User: The target is the FAD-binding domain of human NADH-cytochrome b5 reductase 1: NEKYLLRLLDKTTVSHNTKRFRFALPTAHHTLGLPVGKHIYLSTRIDGSLVIRPYTPVTSDEDQGYVDLVIKVYLKGVHPKFPEGGKMSQYLDSLKVGDVVEFRGPSGLLTYT

The starting antibody Fv, numbered sequentially along each chain, is: VH: EVQLVESGGGLVQPGGSLRLSCAASGFTFSSYFMNWVRQAPGKGLEWVGQILTKALGYTTHYAESVKGRFTISRDDSKNSLYLQMNSLKTEDTAVYYCARPSDGPLDGLAYWGQGTTVTVSS VL: DIVMTQTPLSLSVTPGQPASISCKSSQSLEDADGIDDLNWVLQKPGQSPQRLIYEASFRDSGVPDRFSGSGSGTDFTLKISRVEAEDVGVYYCMQNLLLGTFGQGTKLEIK

A model of the two together, with the target as the first chain:
Amino acid sequence: NEKYLLRLLDKTTVSHNTKRFRFALPTAHHTLGLPVGKHIYLSTRIDGSLVIRPYTPVTSDEDQGYVDLVIKVYLKGVHPKFPEGGKMSQYLDSLKVGDVVEFRGPSGLLTYT
Amino acid sequence: EVQLVESGGGLVQPGGSLRLSCAASGFTFSSYFMNWVRQAPGKGLEWVGQILTKALGYTTHYAESVKGRFTISRDDSKNSLYLQMNSLKTEDTAVYYCARPSDGPLDGLAYWGQGTTVTVSS
Amino acid sequence: DIVMTQTPLSLSVTPGQPASISCKSSQSLEDADGIDDLNWVLQKPGQSPQRLIYEASFRDSGVPDRFSGSGSGTDFTLKISRVEAEDVGVYYCMQNLLLGTFGQGTKLEIK
Repeated sequence: NEKYLLRLLDKTTVSHNTKRFRFALPTAHHTLGLPVGKHIYLSTRIDGSLVIRPYTPVTSDEDQGYVDLVIKVYLKGVHPKFPEGGKMSQYLDSLKVGDVVEFRGPSGLLTYT
Repeated sequence: EVQLVESGGGLVQPGGSLRLSCAASGFTFSSYFMNWVRQAPGKGLEWVGQILTKALGYTTHYAESVKGRFTISRDDSKNSLYLQMNSLKTEDTAVYYCARPSDGPLDGLAYWGQGTTVTVSS
Repeated sequence: DIVMTQTPLSLSVTPGQPASISCKSSQSLEDADGIDDLNWVLQKPGQSPQRLIYEASFRDSGVPDRFSGSGSGTDFTLKISRVEAEDVGVYYCMQNLLLGTFGQGTKLEIK
């Protein structure tokens, strides 16, 4: 596995509980070479514990320089199984444009063109 | 009340083309990812593909069995979902359903139309 | 692609008896926040599919409480505590974590 530090470029509301997060790839000429049906993992520390979670990008290798994730945000007090809400989704929702997030994937995932 | 009504099915020869429509009502169509699911005679359900919203560039995703041959589109002003099927094969014979997620765009499919039948035979 | 495997593929049950259907996925269906993106869908004879269970264990509105879903990760079960004649049809598990795929279906018949 390789680690990639990617910068949040944009956060867009898709619905009342779903947002699109756009992250910059290392250069404008990089593409994400993720095969269809595979995940990329996001990792961070929340309350001192490492949290690693899979997401499936909605962008393809035709999308140069960025990767988009469409994510359901589980806010505190909304879902009956999760009164504190979702750890990763609330972390992502708290990000500001310019913040950096650690991504994990197989070696050679990014492709320079 | 959410309603989805498919149309455009029929008999077509192998190698031919057919365009299916799904008319939506009772909800804000433009806010939902829309899906096509099919069922061959005597067989199980098979997801065909989806189309995302305008905010996501109307991006489409397809099952491998139809990729390159089928094209999903939508017209939000007409509350309509479309499936263009080209280079049809006999294994594409099925009832085709349009389907919508329940609450958010990433939820499982909760609303289904009645289906429209496509028969591909010589 | 996430492969969904159902067992059994056919089930014949005496009315009033319980039934159990298993669904296994080739990879975890748990999303980033711990929600299992697993649905159970019923198709009664001559009808369109209808969803019964979402997020592995939540019943849709109007679904009788004799239907229950359980499991997590890769192993899921649908149980019917007392099968009734109206329960006849084909039951599918469906994942919505990564696009969408269905299990092969389990045909439930009354003995």

Model: All structures here, and all gains or losses in binding, are computed rather than measured.

User: What does VL G34F do in CDR-L1?

Model: It is predicted to be neutral. The glycine only grazes target F82, whereas phenylalanine rests against both F82 and R53. Other contacts come and go, perhaps cancelling that gain, and the starting design remains the incumbent.

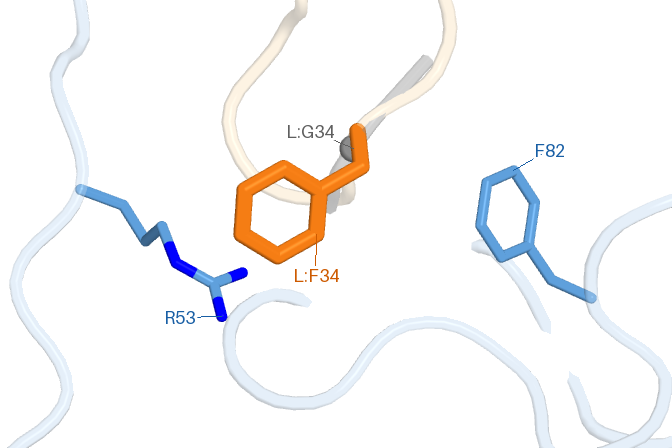
VL G34F beside target R53 and F82, with the old side chain gray, the new one orange and target residues blue. Only one of the repeated predictions is pictured each time, with dashes for its possible hydrogen bonds; the description keeps to bonds found in a majority of the models.

User: How about VH P105Q with VL I35L and L98I?

Model: This mutant scores far below the incumbent. Originally, VH P105 in CDR-H3 meets target S15 and T18, VL I35 lies against target Y74, H79 and F82, and VL L98 in CDR-L3 covers target G37, H39 and T56. The mutant cannot be placed reliably, so its contacts offer no explanation.

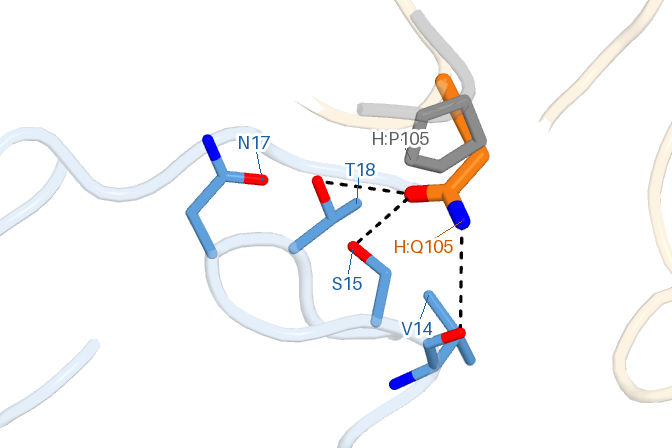
VH P105Q with target V14, S15, N17 and T18.

User: And VH L56Y with VL D33Y, I35N and L98N?

Model: These are predicted to impair binding severely, leaving no trustworthy pose. In the incumbent, VL D33 hydrogen-bonds to the backbone of target K87, M88 and S89, a helical stretch well suited to a small carboxylate. Tyrosine probably cannot copy that, but three aliphatic contact residues change too.

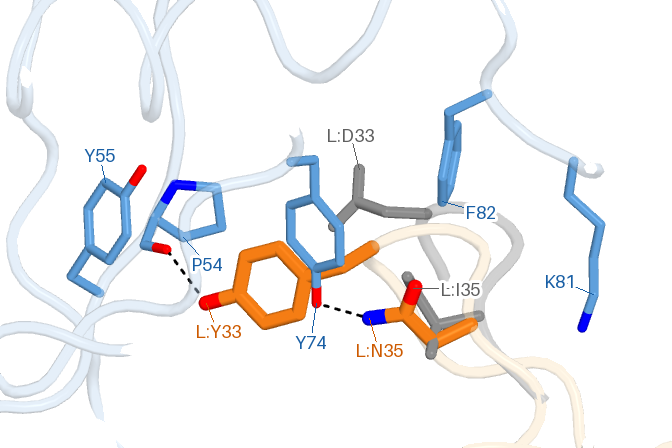
VL D33Y and I35N near target Y55, Y74 and F82, with the old binder overlaid on the new pose.

User: What about VH L56V, D103L and P105S with VL I35L?

Model: The result is expected to be a much weaker binder. It shortens VH L56, which touches target V14, R20 and V70, and replaces VH D103, which hydrogen-bonds to target H16. With four substitutions and an uncertain pose, none can be singled out.

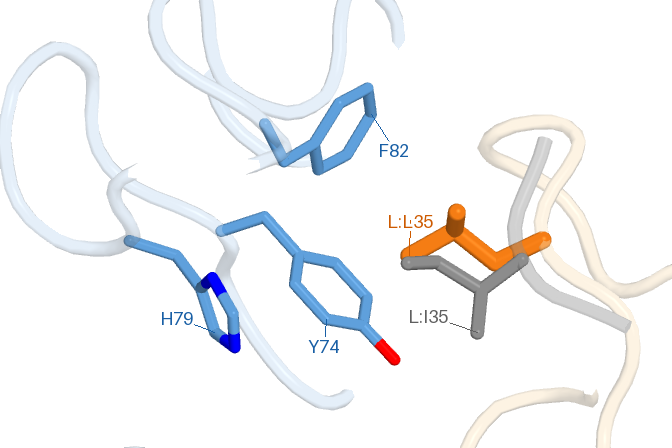
VL I35L with target Y74, H79 and F82.

User: What does VH P105H do alone?

Model: It is predicted to be strongly deleterious, and no dependable pose emerges. Proline is compact and restricts the backbone, so it may shape CDR-H3 to fit the target's strand residues S15 and T18 in a way histidine cannot.

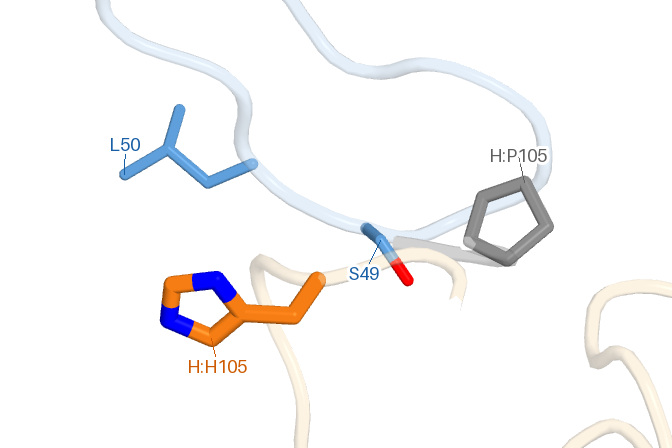
VH P105H near target S49 and L50, with the old binder overlaid on the new pose.

User: How does VH D103Y fare with VL G34Y, S57W and F58Q?

Model: It scores far below the incumbent. VL F58 in CDR-L2 normally lays its ring against target H79, P80 and K81. Losing that ring or adding three bulky ones elsewhere could be responsible, but the placement is too uncertain to tell.

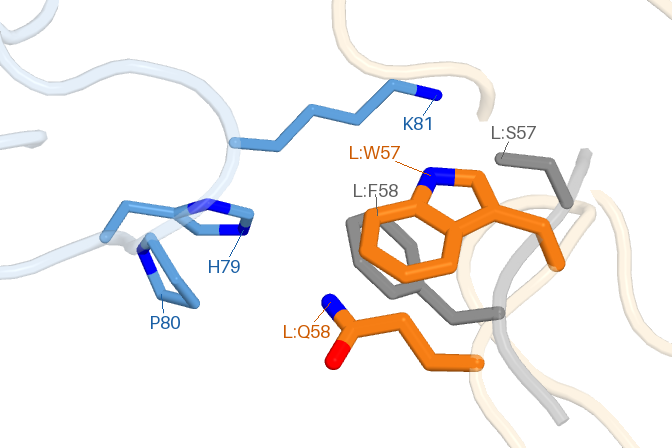
VL F58Q and S57W with target H79, P80 and K81.

User: And VH P105Q with VL I35L and D37E?

Model: Again a much weaker binder is expected, with no reliable pose. VL D37 has no steady target contact to lose. Every mutant so far that replaces VH P105 fares badly, making that substitution the likeliest cause.

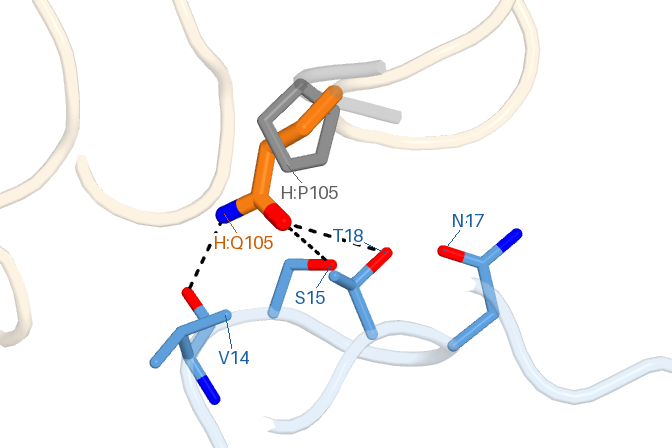
VH P105Q beside target V14, S15, N17 and T18.

User: What about VH G104L with VL G34L and S57W?

Model: The set is predicted to impair binding greatly. The original residues make little or no contact, with VH G104 just brushing target N17. Larger side chains might crowd the interface or distort a loop, though there is no credible pose to confirm either.

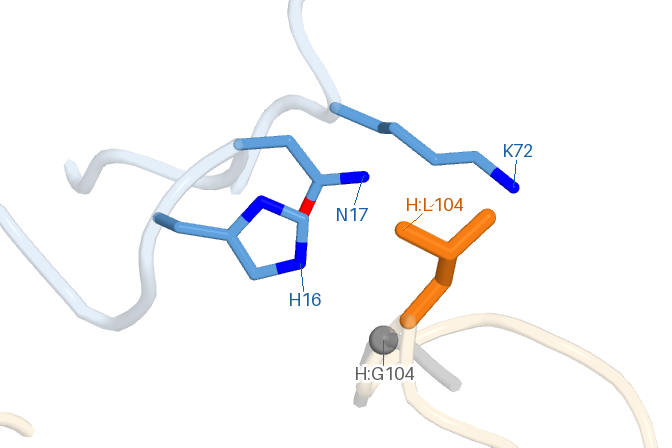
VH G104L with target H16, N17 and K72.

User: What happens with VL A32L, I35L and L98I?

Model: This mutant scores far above the incumbent and replaces it. VL A32 touches target R53 and Y55; leucine keeps the backbone hydrogen bond to R53 and reaches the hydrophobic I71 and M88. VL L35 retains target Y74 and F82, VL I98 retains target G37 and T56, and VL E30 gains a salt bridge to target R53.

Filling a hydrophobic pocket plausibly helps, although no substitution is isolated. VL I35L and L98I are tolerated here, which casts further suspicion on their earlier companion, VH P105Q.

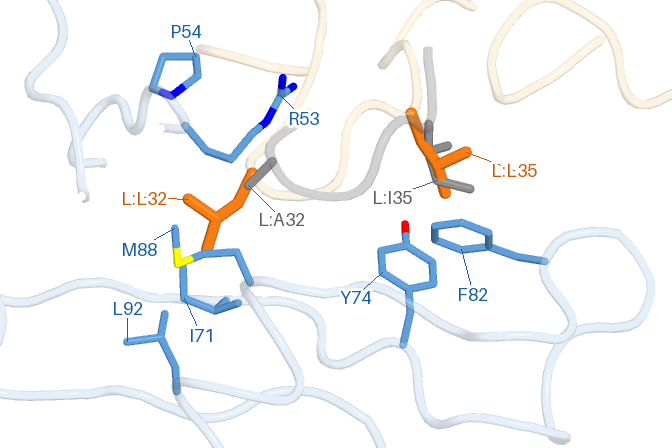
VL A32L and I35L with target R53, I71, Y74, F82 and M88.

User: From there, what about VH G104D and P105E with VL L32F and I98L?

Model: They are predicted to be deleterious. VL F32 reaches more of the pocket, including target L42 and L92. However, VH E105 gives up the proline's contacts with target S15 and T18, and VH L56 leaves target V14 and R20. Those losses may outweigh the extra packing.

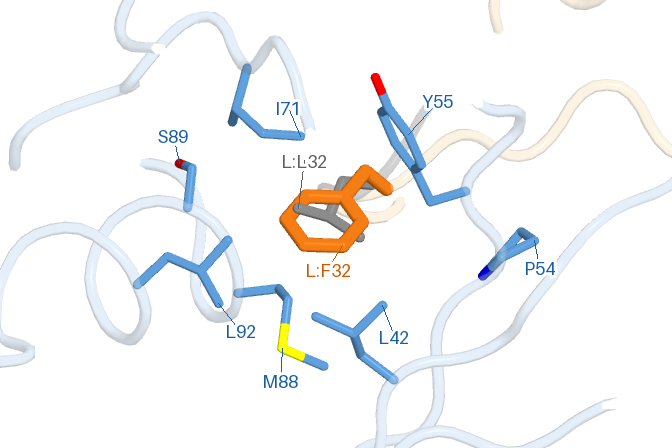
VL L32F among target L42, Y55, I71, M88 and L92.

User: How do VH F33W, T53S and A55K fare?

Model: The mutant scores slightly below the incumbent. All three original residues only skim the target. In CDR-H1, VH W33 now presses on target V70, and in CDR-H2, VH K55 hydrogen-bonds to the backbone of target T13. VH L56 loses target V14 and R20, possibly offsetting both gains.

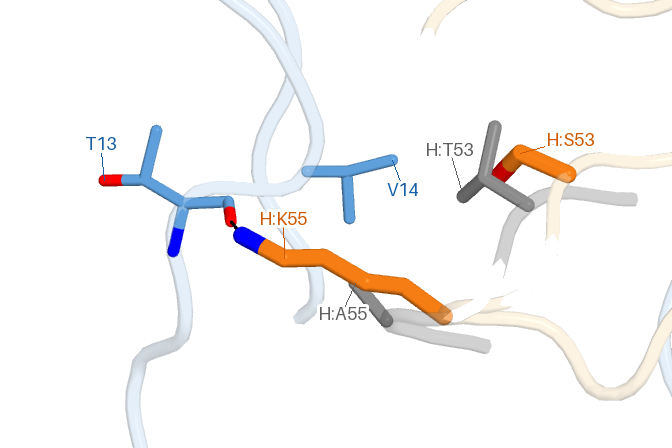
VH A55K and T53S with target T13 and V14.

User: And VH S31N, L106N and D107E with VL D33Y?

Model: A weaker binder is expected. VH N106 abandons the leucine's packing against target T18, V70, I71 and K72. VL Y33 finds new contacts but loses the hydrogen bonds to target K87, M88 and S89. Either loss could matter, while VH E107 preserves the salt bridge to target K72.

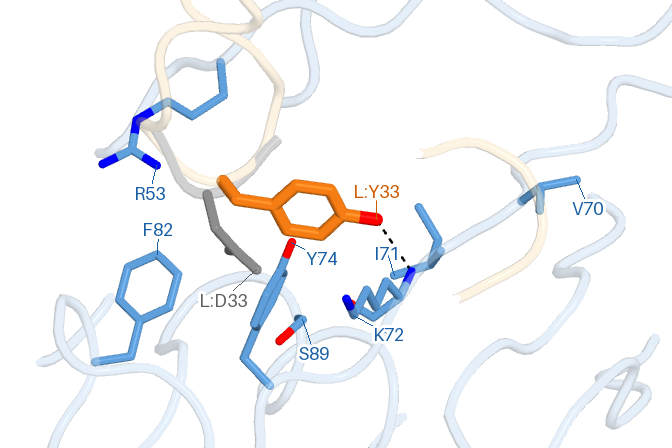
VL D33Y with target R53, I71, K72, Y74 and F82.

User: What does VL I98N do?

Model: It is predicted to be neutral, so the incumbent stays. Isoleucine sits against target G37 and T56, while asparagine hardly reaches T56. Hydrophobic packing there seems dispensable, though a new hydrogen bond from VL Q27 to target H39 may compensate.

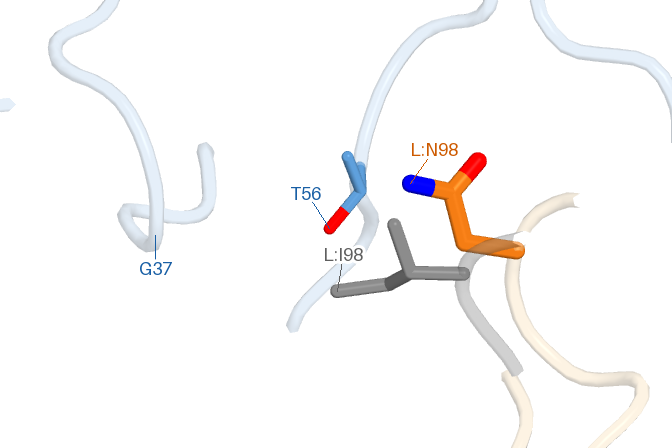
VL I98N with target G37 and T56.

User: What about VH L56I with VL L32F and D37Q?

Model: This scores level with the incumbent and is not kept. VL F32 adds target L42, Y55 and L92, and VL Q37 forms new hydrogen bonds to target K72 and Y74. VH I56 keeps target R20 but loses V14 and V70, so gains and losses may balance.

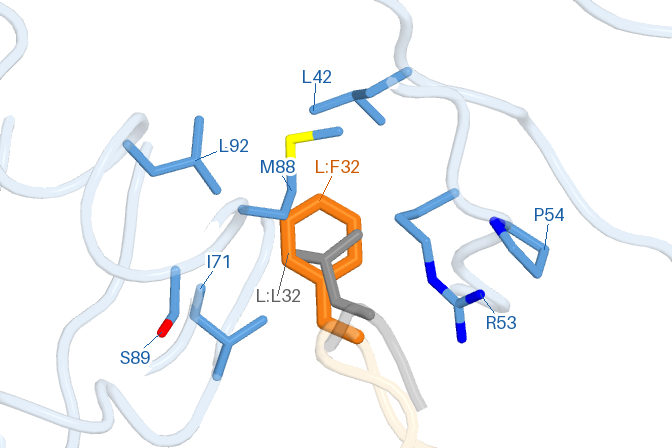
VL L32F with target L42, R53, I71, M88 and L92.

User: And VL D31Y alone?

Model: It is predicted to impair binding sharply. VL D31 makes a backbone hydrogen bond to target R53, right beside the pocket-filling VL L32. A bulky ring might disturb this stretch of CDR-L1, but the mutant's pose is unresolved.

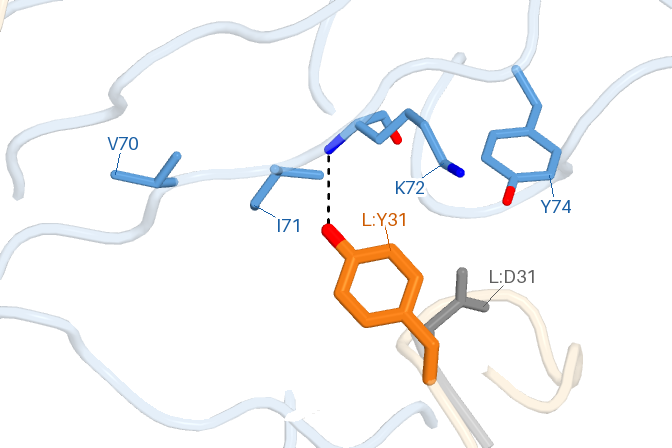
VL D31Y with target V70, I71, K72 and Y74.

User: What does VL D37E do by itself?

Model: It is predicted to improve binding, and the mutant becomes the incumbent. Aspartate makes no lasting contact, whereas glutamate, one methylene longer, forms a salt bridge with target K72. Since the charge is unchanged, reach is the likely reason. The earlier mutant containing this substitution probably suffered from VH P105Q.

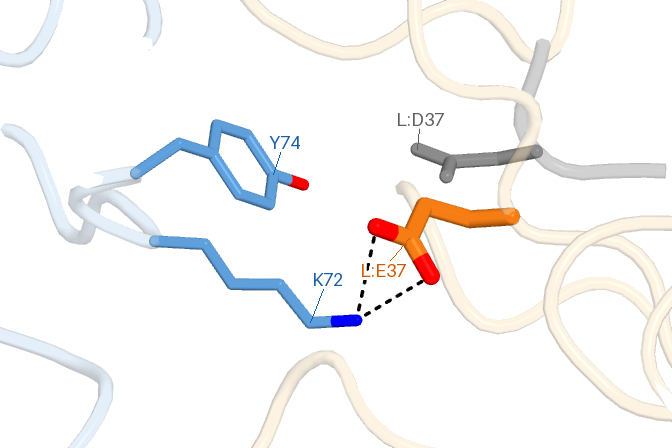
VL D37E with target K72 and Y74.

User: How about VH F33Q?

Model: Predicted binding is essentially unchanged, and the incumbent stands. Phenylalanine leans on target V14 and glutamine has no steady partner, suggesting that this contact contributes little.

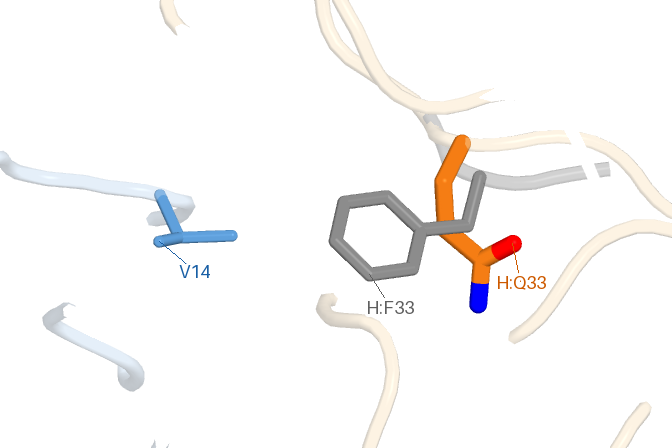
VH F33Q with target V14.

User: And VH L106F with VL D31L and L35T?

Model: The mutant scores far below the incumbent and has no convincing pose. VH L106 normally fits against target I71 and K72, VL D31 hydrogen-bonds to target Y74, and VL L35 contacts target Y74, H79, K81 and F82. Each changes in size or polarity, so any could contribute.

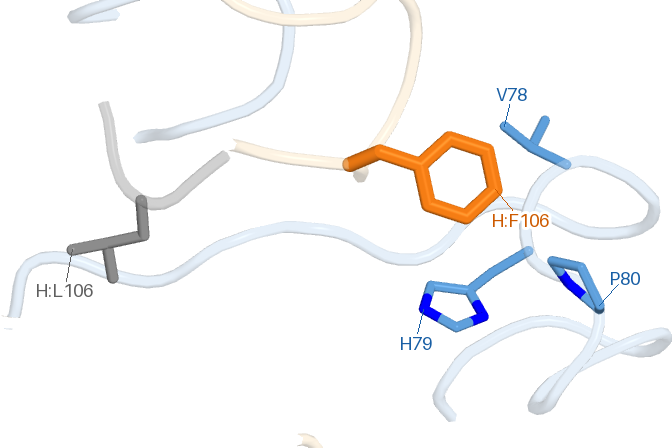
VH L106F near target V78, H79 and P80, with the old binder overlaid on the new pose.

User: What about VH F33W, A55K and G57S with VL S57D?

Model: Together they are predicted to be slightly beneficial and are carried forward. VH W33 touches target V70 as well as V14, VH K55 meets target T12 and hydrogen-bonds to the T13 backbone, and VH S57 makes no steady contact. VL D57 turns a glancing contact with target K81 into a salt bridge. VH F33W and A55K also appear in an earlier mutant that scores slightly below its incumbent, so the credit belongs to the combination.

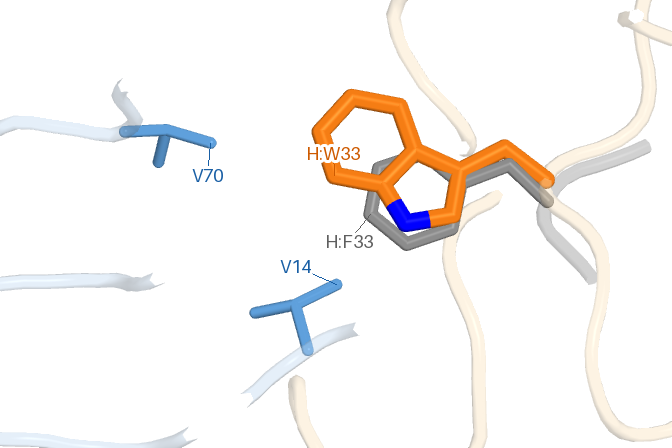
VH F33W with target V14 and V70.

User: Which design is best overall?

Model: The last mutant, which is expected to be a much stronger binder than the start and has a confidently modelled interface. It carries VH F33W, A55K and G57S with VL A32L, I35L, D37E, S57D and L98I: VH: EVQLVESGGGLVQPGGSLRLSCAASGFTFSSYWMNWVRQAPGKGLEWVGQILTKKLSYTTHYAESVKGRFTISRDDSKNSLYLQMNSLKTEDTAVYYCARPSDGPLDGLAYWGQGTTVTVSS VL: DIVMTQTPLSLSVTPGQPASISCKSSQSLEDLDGLDELNWVLQKPGQSPQRLIYEADFRDSGVPDRFSGSGSGTDFTLKISRVEAEDVGVYYCMQNLILGTFGQGTKLEIK

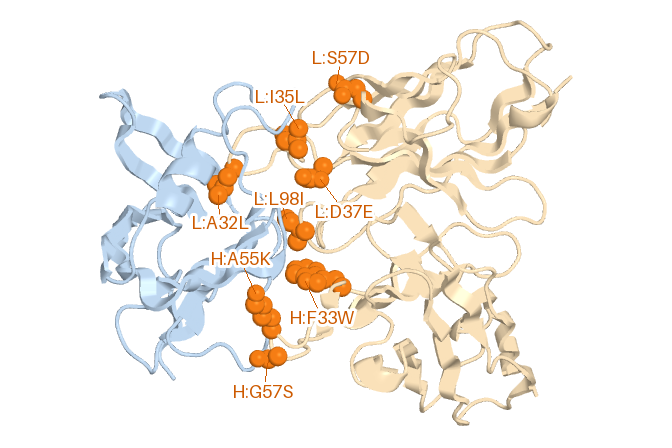
The final complex, with the target pale blue, the binder pale orange and side chains that differ from the start as orange spheres.

User: What does this target want from a binder?

Model: The predictions favor an interface centered on CDR-L1 and CDR-H3. In CDR-L1, that means a hydrophobic side chain such as leucine at VL 32 for the pocket around target I71 and M88, aspartate at VL 31 beside target Y74, and aspartate at VL 33 for the backbone of target K87 to S89. An aliphatic residue at VL 35 suits target Y74 and F82. In CDR-H3, they favor keeping VH P105 and L106 against the target's strands.

Acidic side chains should reach the target's basic ones: VL E37 and VH D107 pair with target K72, VL E30 with target R53, and VL D57 with target K81. Of these, only VL E37 has its benefit isolated. VH 33 and VL 98 are more forgiving, each accepting a polar residue.

The predictions argue against replacing VH P105 or putting tyrosine at VL 31. Tyrosine at VL 33 and substitutions at VH G104 or L106 also look unfavorable, though that evidence comes only from mutants with several changes.